Client: My target is large ribosomal subunit protein eL13 from a Candidatus Bathyarchaeota archaeon: MSIKAVVYRGRRKRFGKGFSVGELKAAGLSVREALALKIPVDVRRRTSHEENIRVLREYIAIVSRKEGLKEPAPSIGSGGSD

My starting antibody Fv is: VH: QVQLLESGAELARPGASVKLSCKASGYVSPVGLWQWVRQRPGQGLEWIGAIQAEFGDIRYSQKFKGKATLTADTSSSTASMQLSSLASEDSAVYYCARTFQYNSYWGQGTSVTVSS VL: DIQMTQSPSSLSASLGGKVTITCKANQDINGYLAWYQHKPGKGPRLLIYYASKLKSGISSRFSGSGSGRDYSFSISNLEPEDAATYYCLQEYSDTLTFGGGTKLEIK

Folding the sequences together gives this model.
Amino acid sequence: MSIKAVVYRGRRKRFGKGFSVGELKAAGLSVREALALKIPVDVRRRTSHEENIRVLREYIAIVSRKEGLKEPAPSIGSGGSD
Amino acid sequence: QVQLLESGAELARPGASVKLSCKASGYVSPVGLWQWVRQRPGQGLEWIGAIQAEFGDIRYSQKFKGKATLTADTSSSTASMQLSSLASEDSAVYYCARTFQYNSYWGQGTSVTVSS
Amino acid sequence: DIQMTQSPSSLSASLGGKVTITCKANQDINGYLAWYQHKPGKGPRLLIYYASKLKSGISSRFSGSGSGRDYSFSISNLEPEDAATYYCLQEYSDTLTFGGGTKLEIK
């Protein structure tokens, strides 16, 4: 599962290198957490776009509910047996 | 409320290995990080490393590369840390934590004593 | 790994007083700094995150500020239960680093 940040050149949208630090903060993520979740990060970009923040929030919601990521925490035993 | 249940105290000889475990009881975010921290007697807290089990992301402090090995099992909500080639400086209290965003849950600490 | 220099290493203060602790990183950490309280026999407790944001349920007597490499943490109107060791933690990079700690004694 891969998510992409958008950036703007004038009024045109393109996919950028990654989410800015400001966008991560607005979504409640540290840089460490973003990297752990395979979220691309661009530490040099200073813009913060609301649609990128929404993408991050939706991604967090999706991966928190994804198959194999159960709520509440799973109880399957170590070693692949249950 | 989430509780982290850490394995019991360890006594080991130099050169041996020990494996510490930490289990979450209750609900935790499925995308959180397991963190490990230690405190040697009279010293401050040292960050050892973290594992994100669901995506398989593992990071170590430079000091602990080769010393610590982190694993985790999402099905049992359990994280483990193996400490290898133990030396006297590895005698410490080891804490586990489960963190996501600004929420954190910490264990009470597990003592490891390395003596000849 | 990012290095954190925390000072002072210890201090003693009177009830009702105010103390200030500082941390300096060896590079810009963009406000990704947390402050923890640690008491013997207990796990660390998060007080402040993102340099200045108070964790829910933590007294407003605790405060933090700073940016770039330089960060400060203060406790006002000191109470006996504030006796503890305090640590900064940088969360900017993919590895985390504690400051050396500040042991606070209440006289």

Consultant: All structures and binding outcomes here are computed predictions, not measurements.

Client: Numbering each chain sequentially, with H: for heavy, L: for light and no prefix for the target, do H:G26I, H:V31H, H:F55W and L:G31Q improve binding?

Consultant: No, predicted binding is worse. Originally, H:V31 in CDR-H1 and H:F55 in CDR-H2 both rest against L37, while the two glycines contribute little contact. The variant has no reliable pose, so crowding by the larger rings is only a guess. The start remains the running best.

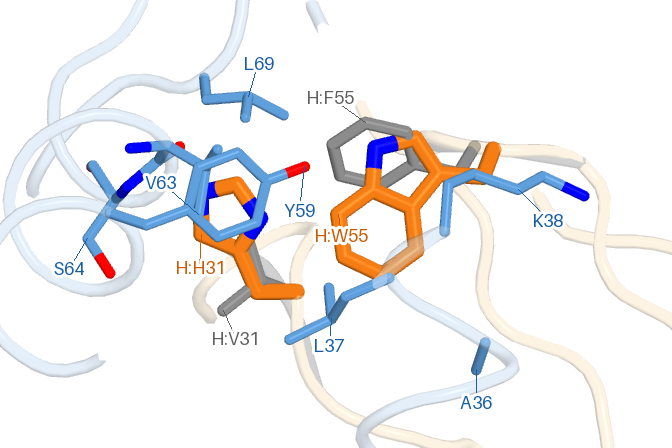
H:F55W and H:V31H overlaid on the earlier pose near L37, K38 and V63, with old side chains gray, new ones orange and target residues blue. Throughout, dashed lines are the polar contacts of just the one model drawn; the discussion ignores those that don't recur across predictions.

Client: After H:L33F and L:Y32F, does binding go down?

Consultant: No, it is predicted to rise, and this becomes the running best. The pose shifts, with H:F33 in CDR-H1 lying against helical E33 and A36 where leucine met R32. L:F32 in CDR-L1 loses tyrosine's hydrogen bond to the L29 backbone but keeps V21, K25, S30 and V31. H:F100 also gains L37. Better nonpolar packing may explain the result, though neither mutation is isolated.

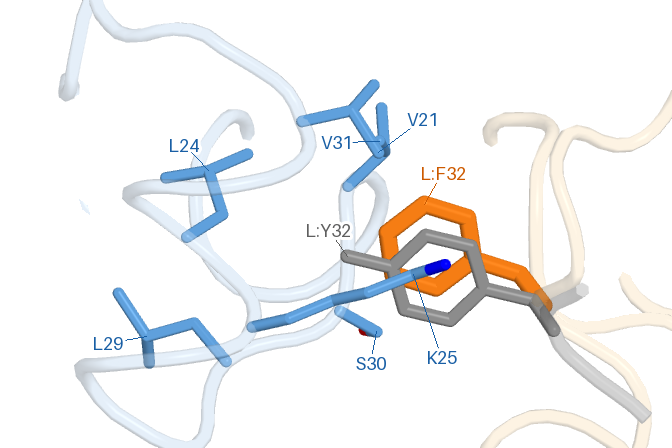
L:Y32F beside V21, K25, L29, S30 and V31.

Client: Do H:S29D and H:F33Y weaken binding?

Consultant: Yes, sharply in the prediction, and no dependable pose emerges. In CDR-H1, H:S29 only grazes S64, while H:F33 covers E33 and A36. Burying an added hydroxyl there could be costly, but the new charge may matter too.

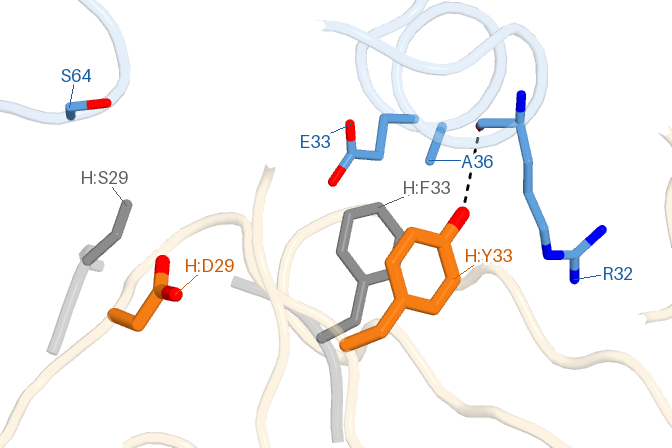
H:F33Y and H:S29D with R32, E33, A36 and S64.

Client: Do L:N30S and L:Y50F help?

Consultant: No, predicted binding is far worse, with the pose unresolved. L:N30 in CDR-L1 contacts V21 and bonds through its backbone to K25. L:Y50 in CDR-L2 leans on K25 and hydrogen-bonds to the L29 backbone. Serine shortens one side chain, and phenylalanine removes the other's potential hydrogen-bond donor.

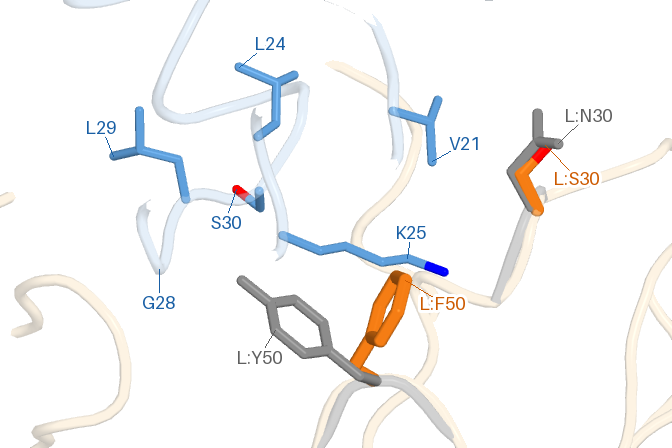
L:Y50F and L:N30S superposed on the earlier pose near V21, K25 and L29.

Client: With H:P30K, H:V31I, H:D57K and L:Y50S, does binding drop?

Consultant: Yes, the model predicts a steep drop and cannot place the binder reliably. In the running best, H:P30 and H:V31 meet S64, and H:D57 in CDR-H2 forms a salt bridge with R32. Lysine at H:57 could repel that arginine, while serine at L:50 gives up the ring against K25.

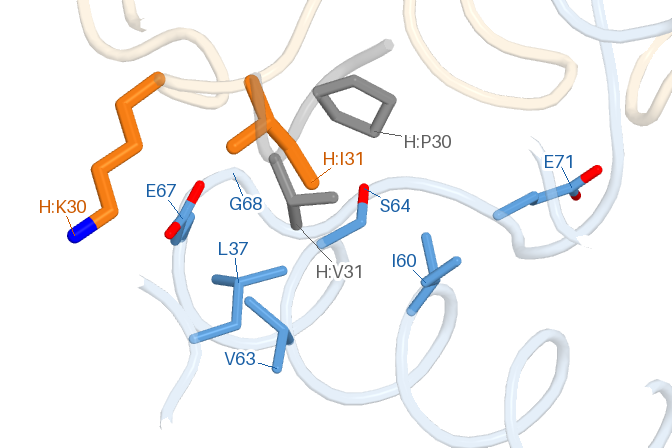
H:V31I and H:P30K with L37, V63, S64 and E67.

Client: Do L:F32W and L:Y92Q hurt binding?

Consultant: Yes, predicted binding falls a long way, leaving no trustworthy pose. L:F32 sits among several target residues, so tryptophan may be too bulky. Glutamine replaces a CDR-L3 ring that contacts V31 and V43. Either could be responsible.

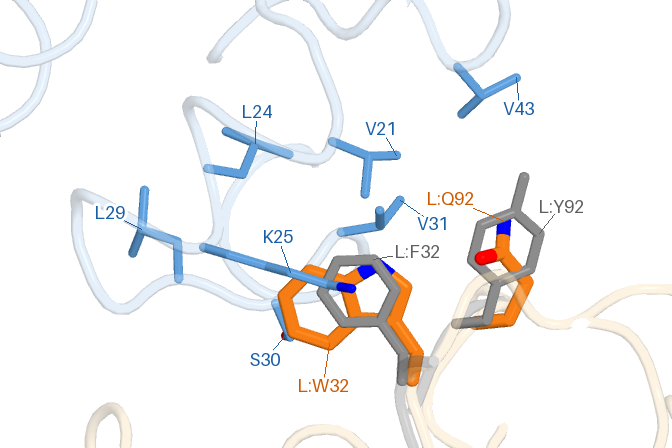
L:F32W and L:Y92Q placed on the earlier pose near V21, V31 and V43.

Client: Is binding better with L:N30V and L:G31Y?

Consultant: No, it is predicted to be much weaker, and the pose is uncertain. These CDR-L1 positions face V21 and K25, though the glycine hardly reaches the lysine. Branching and bulk might distort the loop that holds L:F32.

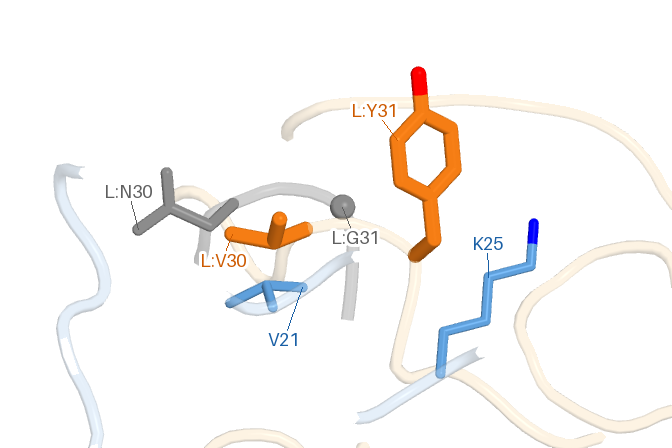
L:N30V and L:G31Y beside V21 and K25.

Client: After H:S29P, H:D57S, H:F100H and L:D94E, is binding lower?

Consultant: Yes, far lower by prediction, without a credible pose. Serine cannot keep the R32 salt bridge, and histidine is more polar than H:F100, the CDR-H3 ring against L37 and I60. Proline may constrain CDR-H1. L:D94 binds R32 through its backbone, so glutamate's effect is unclear.

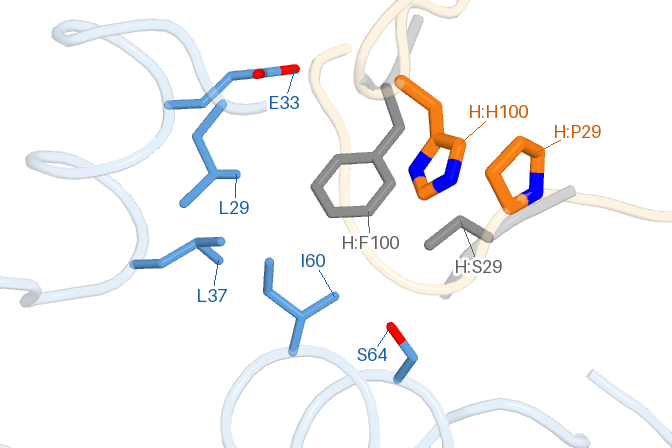
H:F100H and H:S29P overlaid on the earlier pose near L37, I60 and S64.

Client: Do H:V31I, H:D57N, L:N30S and L:Y50F weaken binding?

Consultant: Yes, the predicted loss is large, and no pose is convincing. The light-chain pair already fares badly without the others, and asparagine removes the charge facing R32. That leaves little to conclude about isoleucine where H:V31 meets L37, V63 and S64.

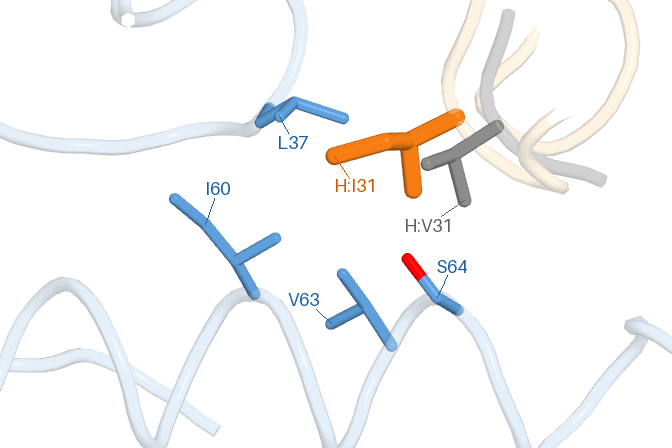
H:V31I set onto the earlier pose beside L37, V63 and S64.

Client: Do H:V28T, H:E54Y, L:G31D and L:Y92A strengthen binding?

Consultant: Yes, predicted binding goes up, making this the running best. In a shifted pose, H:Y54 in CDR-H2 reaches V63, where glutamate had no stable contact, and H:F55 leaves that valine. L:D31 forms a salt bridge with K25, which glycine only brushed. L:A92 gives up most of tyrosine's contact, and H:28 stays off the target. The new packing and charge pair are plausible contributors, but the credit cannot be divided.

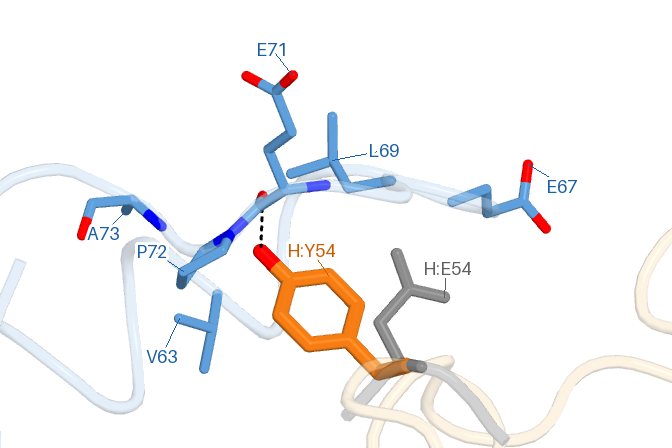
H:E54Y with V63, E67 and L69.

Client: With H:V31I, H:A50W, L:D31W and L:A92M, does binding go down?

Consultant: Yes, heavily in the prediction. H:I31 keeps valine's partners, L:M92 reaches V31, and H:W50 in CDR-H2 covers R32 and A36, which alanine mostly leaves free. However, L:W31 loses the K25 salt bridge, and H:D57 switches from R32 to K38. The added bulk apparently fails to repay those losses.

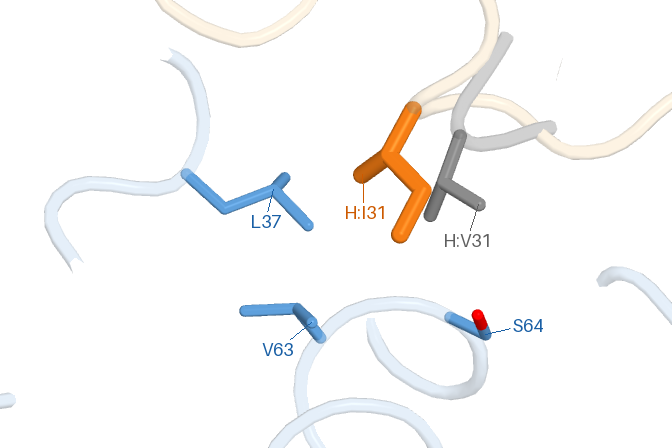
H:V31I beside L37, V63 and S64.

Client: Do H:Y54F and L:T95L reduce binding?

Consultant: Yes, predicted binding is weaker. Without its hydroxyl, the H:54 ring trades V63 for K66, and H:Y27 loses a hydrogen bond to the S64 backbone. L:95 in CDR-L3 only skims R32 either way, so I suspect the heavy-chain change more.

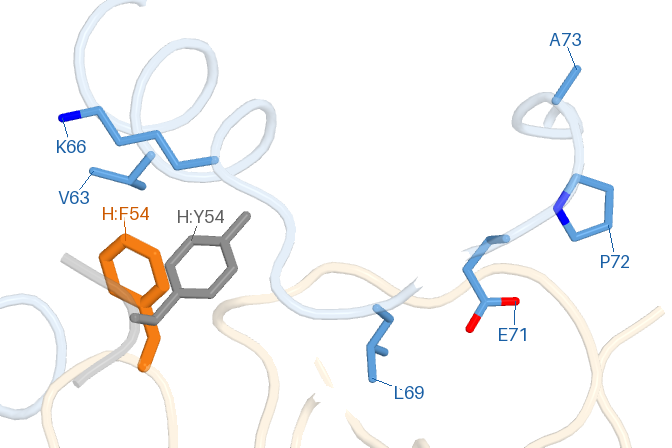
H:Y54F with V63, K66 and L69.

Client: Does binding improve with H:F33W and H:D57E?

Consultant: No, it is predicted to be far worse. H:W33 retains R32 and A36 but loses E33. The longer H:E57 pairs with K38 instead of R32. Although H:Q35 gains a hydrogen bond to R32, this site seems sensitive to size even when charge is preserved.

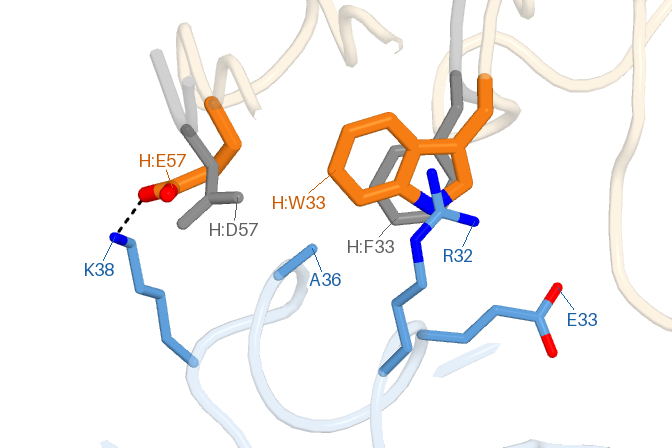
H:F33W and H:D57E with R32, E33, A36 and K38.

Client: After H:S29F and H:V31I, does binding fall?

Consultant: No, the prediction improves, giving a new running best. H:I31 keeps L37 and V63 and adds E67. H:F29 has no lasting contact, where serine grazed S64. As the pose shifts, H:Y27 gains P74, H:Y54 gains E67 and L:E91 gains S30, while H:F33 leaves R32. Isoleucine also appears in poorer variants, so its value may depend on its companions.

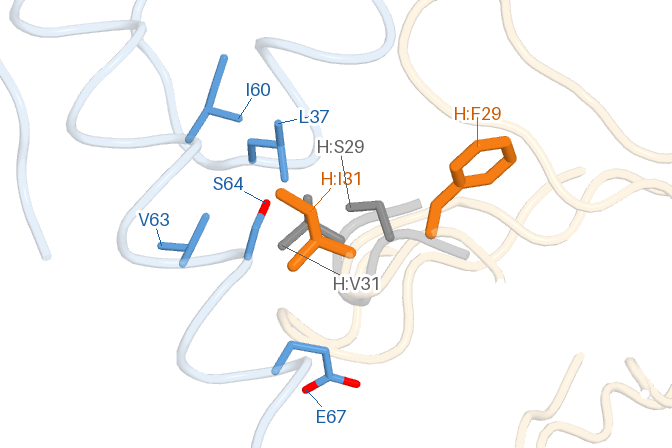
H:V31I and H:S29F near L37, V63 and E67, with the old binder laid onto the new pose.

Client: Do H:Y54K and L:A92Y weaken binding?

Consultant: Yes, greatly according to the model, which finds no secure pose. Lysine removes the ring spanning V63, K66 and E67 and could repel K66. Tyrosine at L:92 is tolerated in earlier designs, but may no longer fit near V31 after the pose shifts.

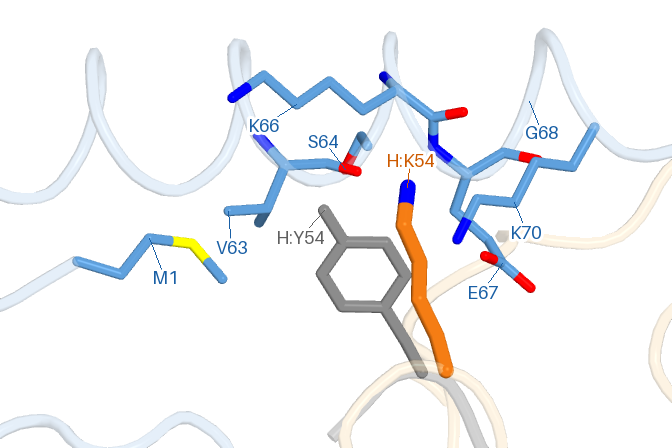
H:Y54K superposed on the earlier pose near V63, K66 and E67.

Client: Do H:A50Y, H:D57E, L:A92K and L:D94F raise binding?

Consultant: No, predicted binding is much poorer, and the pose moves. H:Y50 and L:F94 press against R32, but it loses both the H:57 salt bridge and the L:94 backbone hydrogen bond. L:K92 makes no stable contact. Rings seem poor substitutes for this arginine's polar partners.

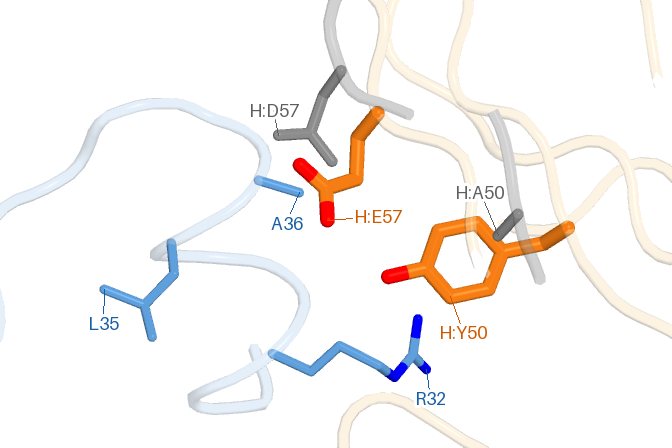
H:D57E and H:A50Y with R32, L35 and A36.

Client: With H:F55V and L:F32D, does binding decline?

Consultant: Yes, severely in the prediction, with no reliable placement. H:F55 spans M1, L37, K38 and V63, more than valine is likely to cover. Aspartate replaces the L:F32 ring among V21, L24 and V31, a greasy setting that probably disfavors charge.

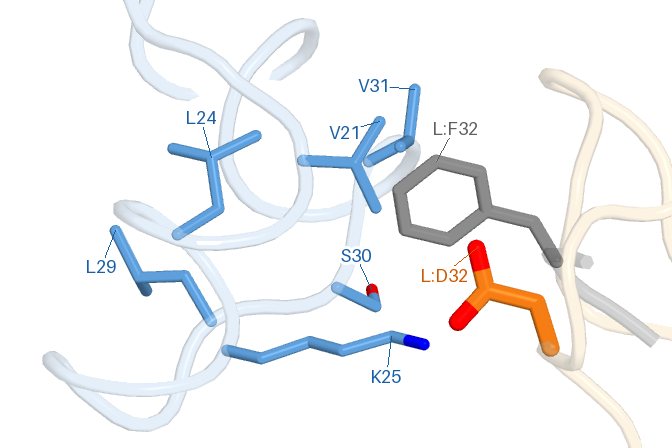
L:F32D beside V21, L24, K25 and V31.

Client: Do H:Y27P, H:P30R, H:R59S and L:A92F weaken binding?

Consultant: Yes, predicted binding is far weaker, in a different pose. H:27 moves from P74 to R32, E33 and A36. H:30 leaves S64 and E67 to bond with E33 and the G28 backbone. H:S59 and L:F92 make no steady contact. Removing H:R59's like charge beside R32 looks helpful on paper, but this rearrangement obscures its effect.

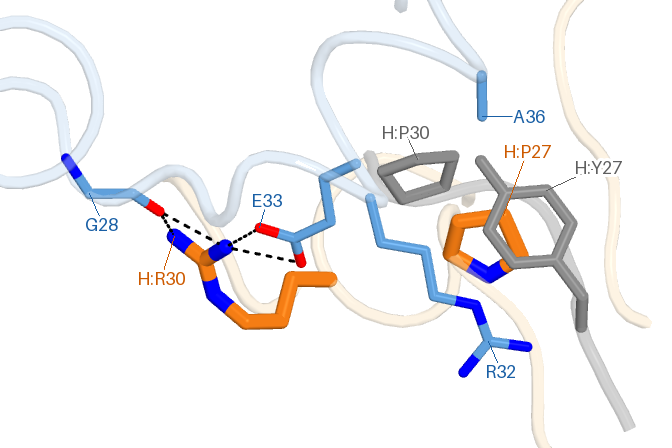
H:Y27P and H:P30R near G28, R32, E33 and A36, with the old binder laid onto the new pose.

Client: Which design is best overall?

Consultant: The one carrying H:V28T, H:S29F, H:V31I, H:L33F, H:E54Y, L:G31D, L:Y32F and L:Y92A. It has a confidently modelled interface and far better predicted binding than the start.

Its sequence is: VH: QVQLLESGAELARPGASVKLSCKASGYTFPIGFWQWVRQRPGQGLEWIGAIQAYFGDIRYSQKFKGKATLTADTSSSTASMQLSSLASEDSAVYYCARTFQYNSYWGQGTSVTVSS VL: DIQMTQSPSSLSASLGGKVTITCKANQDINDFLAWYQHKPGKGPRLLIYYASKLKSGISSRFSGSGSGRDYSFSISNLEPEDAATYYCLQEASDTLTFGGGTKLEIK

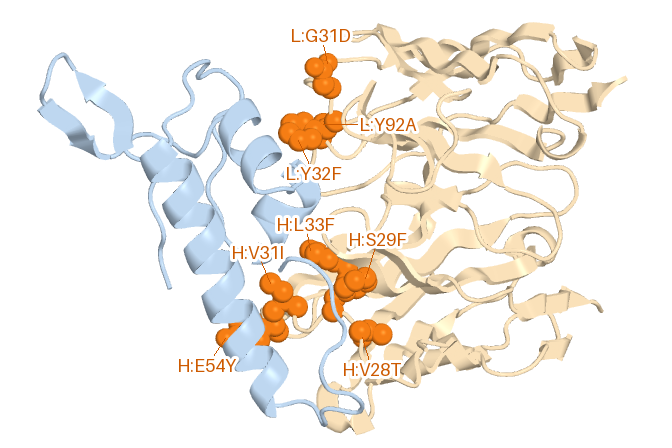
The final complex, with the target pale blue, the binder pale orange and side chains differing from the start as orange spheres.

Client: What does this target want from a binder?

Consultant: The predictions favor nonpolar coverage of two areas, though every trial combines mutations, so individual preferences are inferred. H:I31, H:Y54, H:F55 and H:F100 cover the helical surface around L37, I60 and V63, with H:F33 against E33 and A36. L:F32 covers V21, L24 and V31, beside L:Y50, which bonds to the L29 backbone.

They also favor short acidic partners for the target's basic residues: H:D57 for R32 and L:D31 for K25, with L:D94's backbone also holding R32.

The changes to avoid, on these predictions, are enlarging the phenylalanines at H:33 and L:32 or making them polar, lengthening or neutralizing H:D57, stripping the hydroxyl from L:Y50 or H:Y54, and crowding R32 with rings at H:50. In the final pose, alanine appears to suit L:92 better than larger side chains.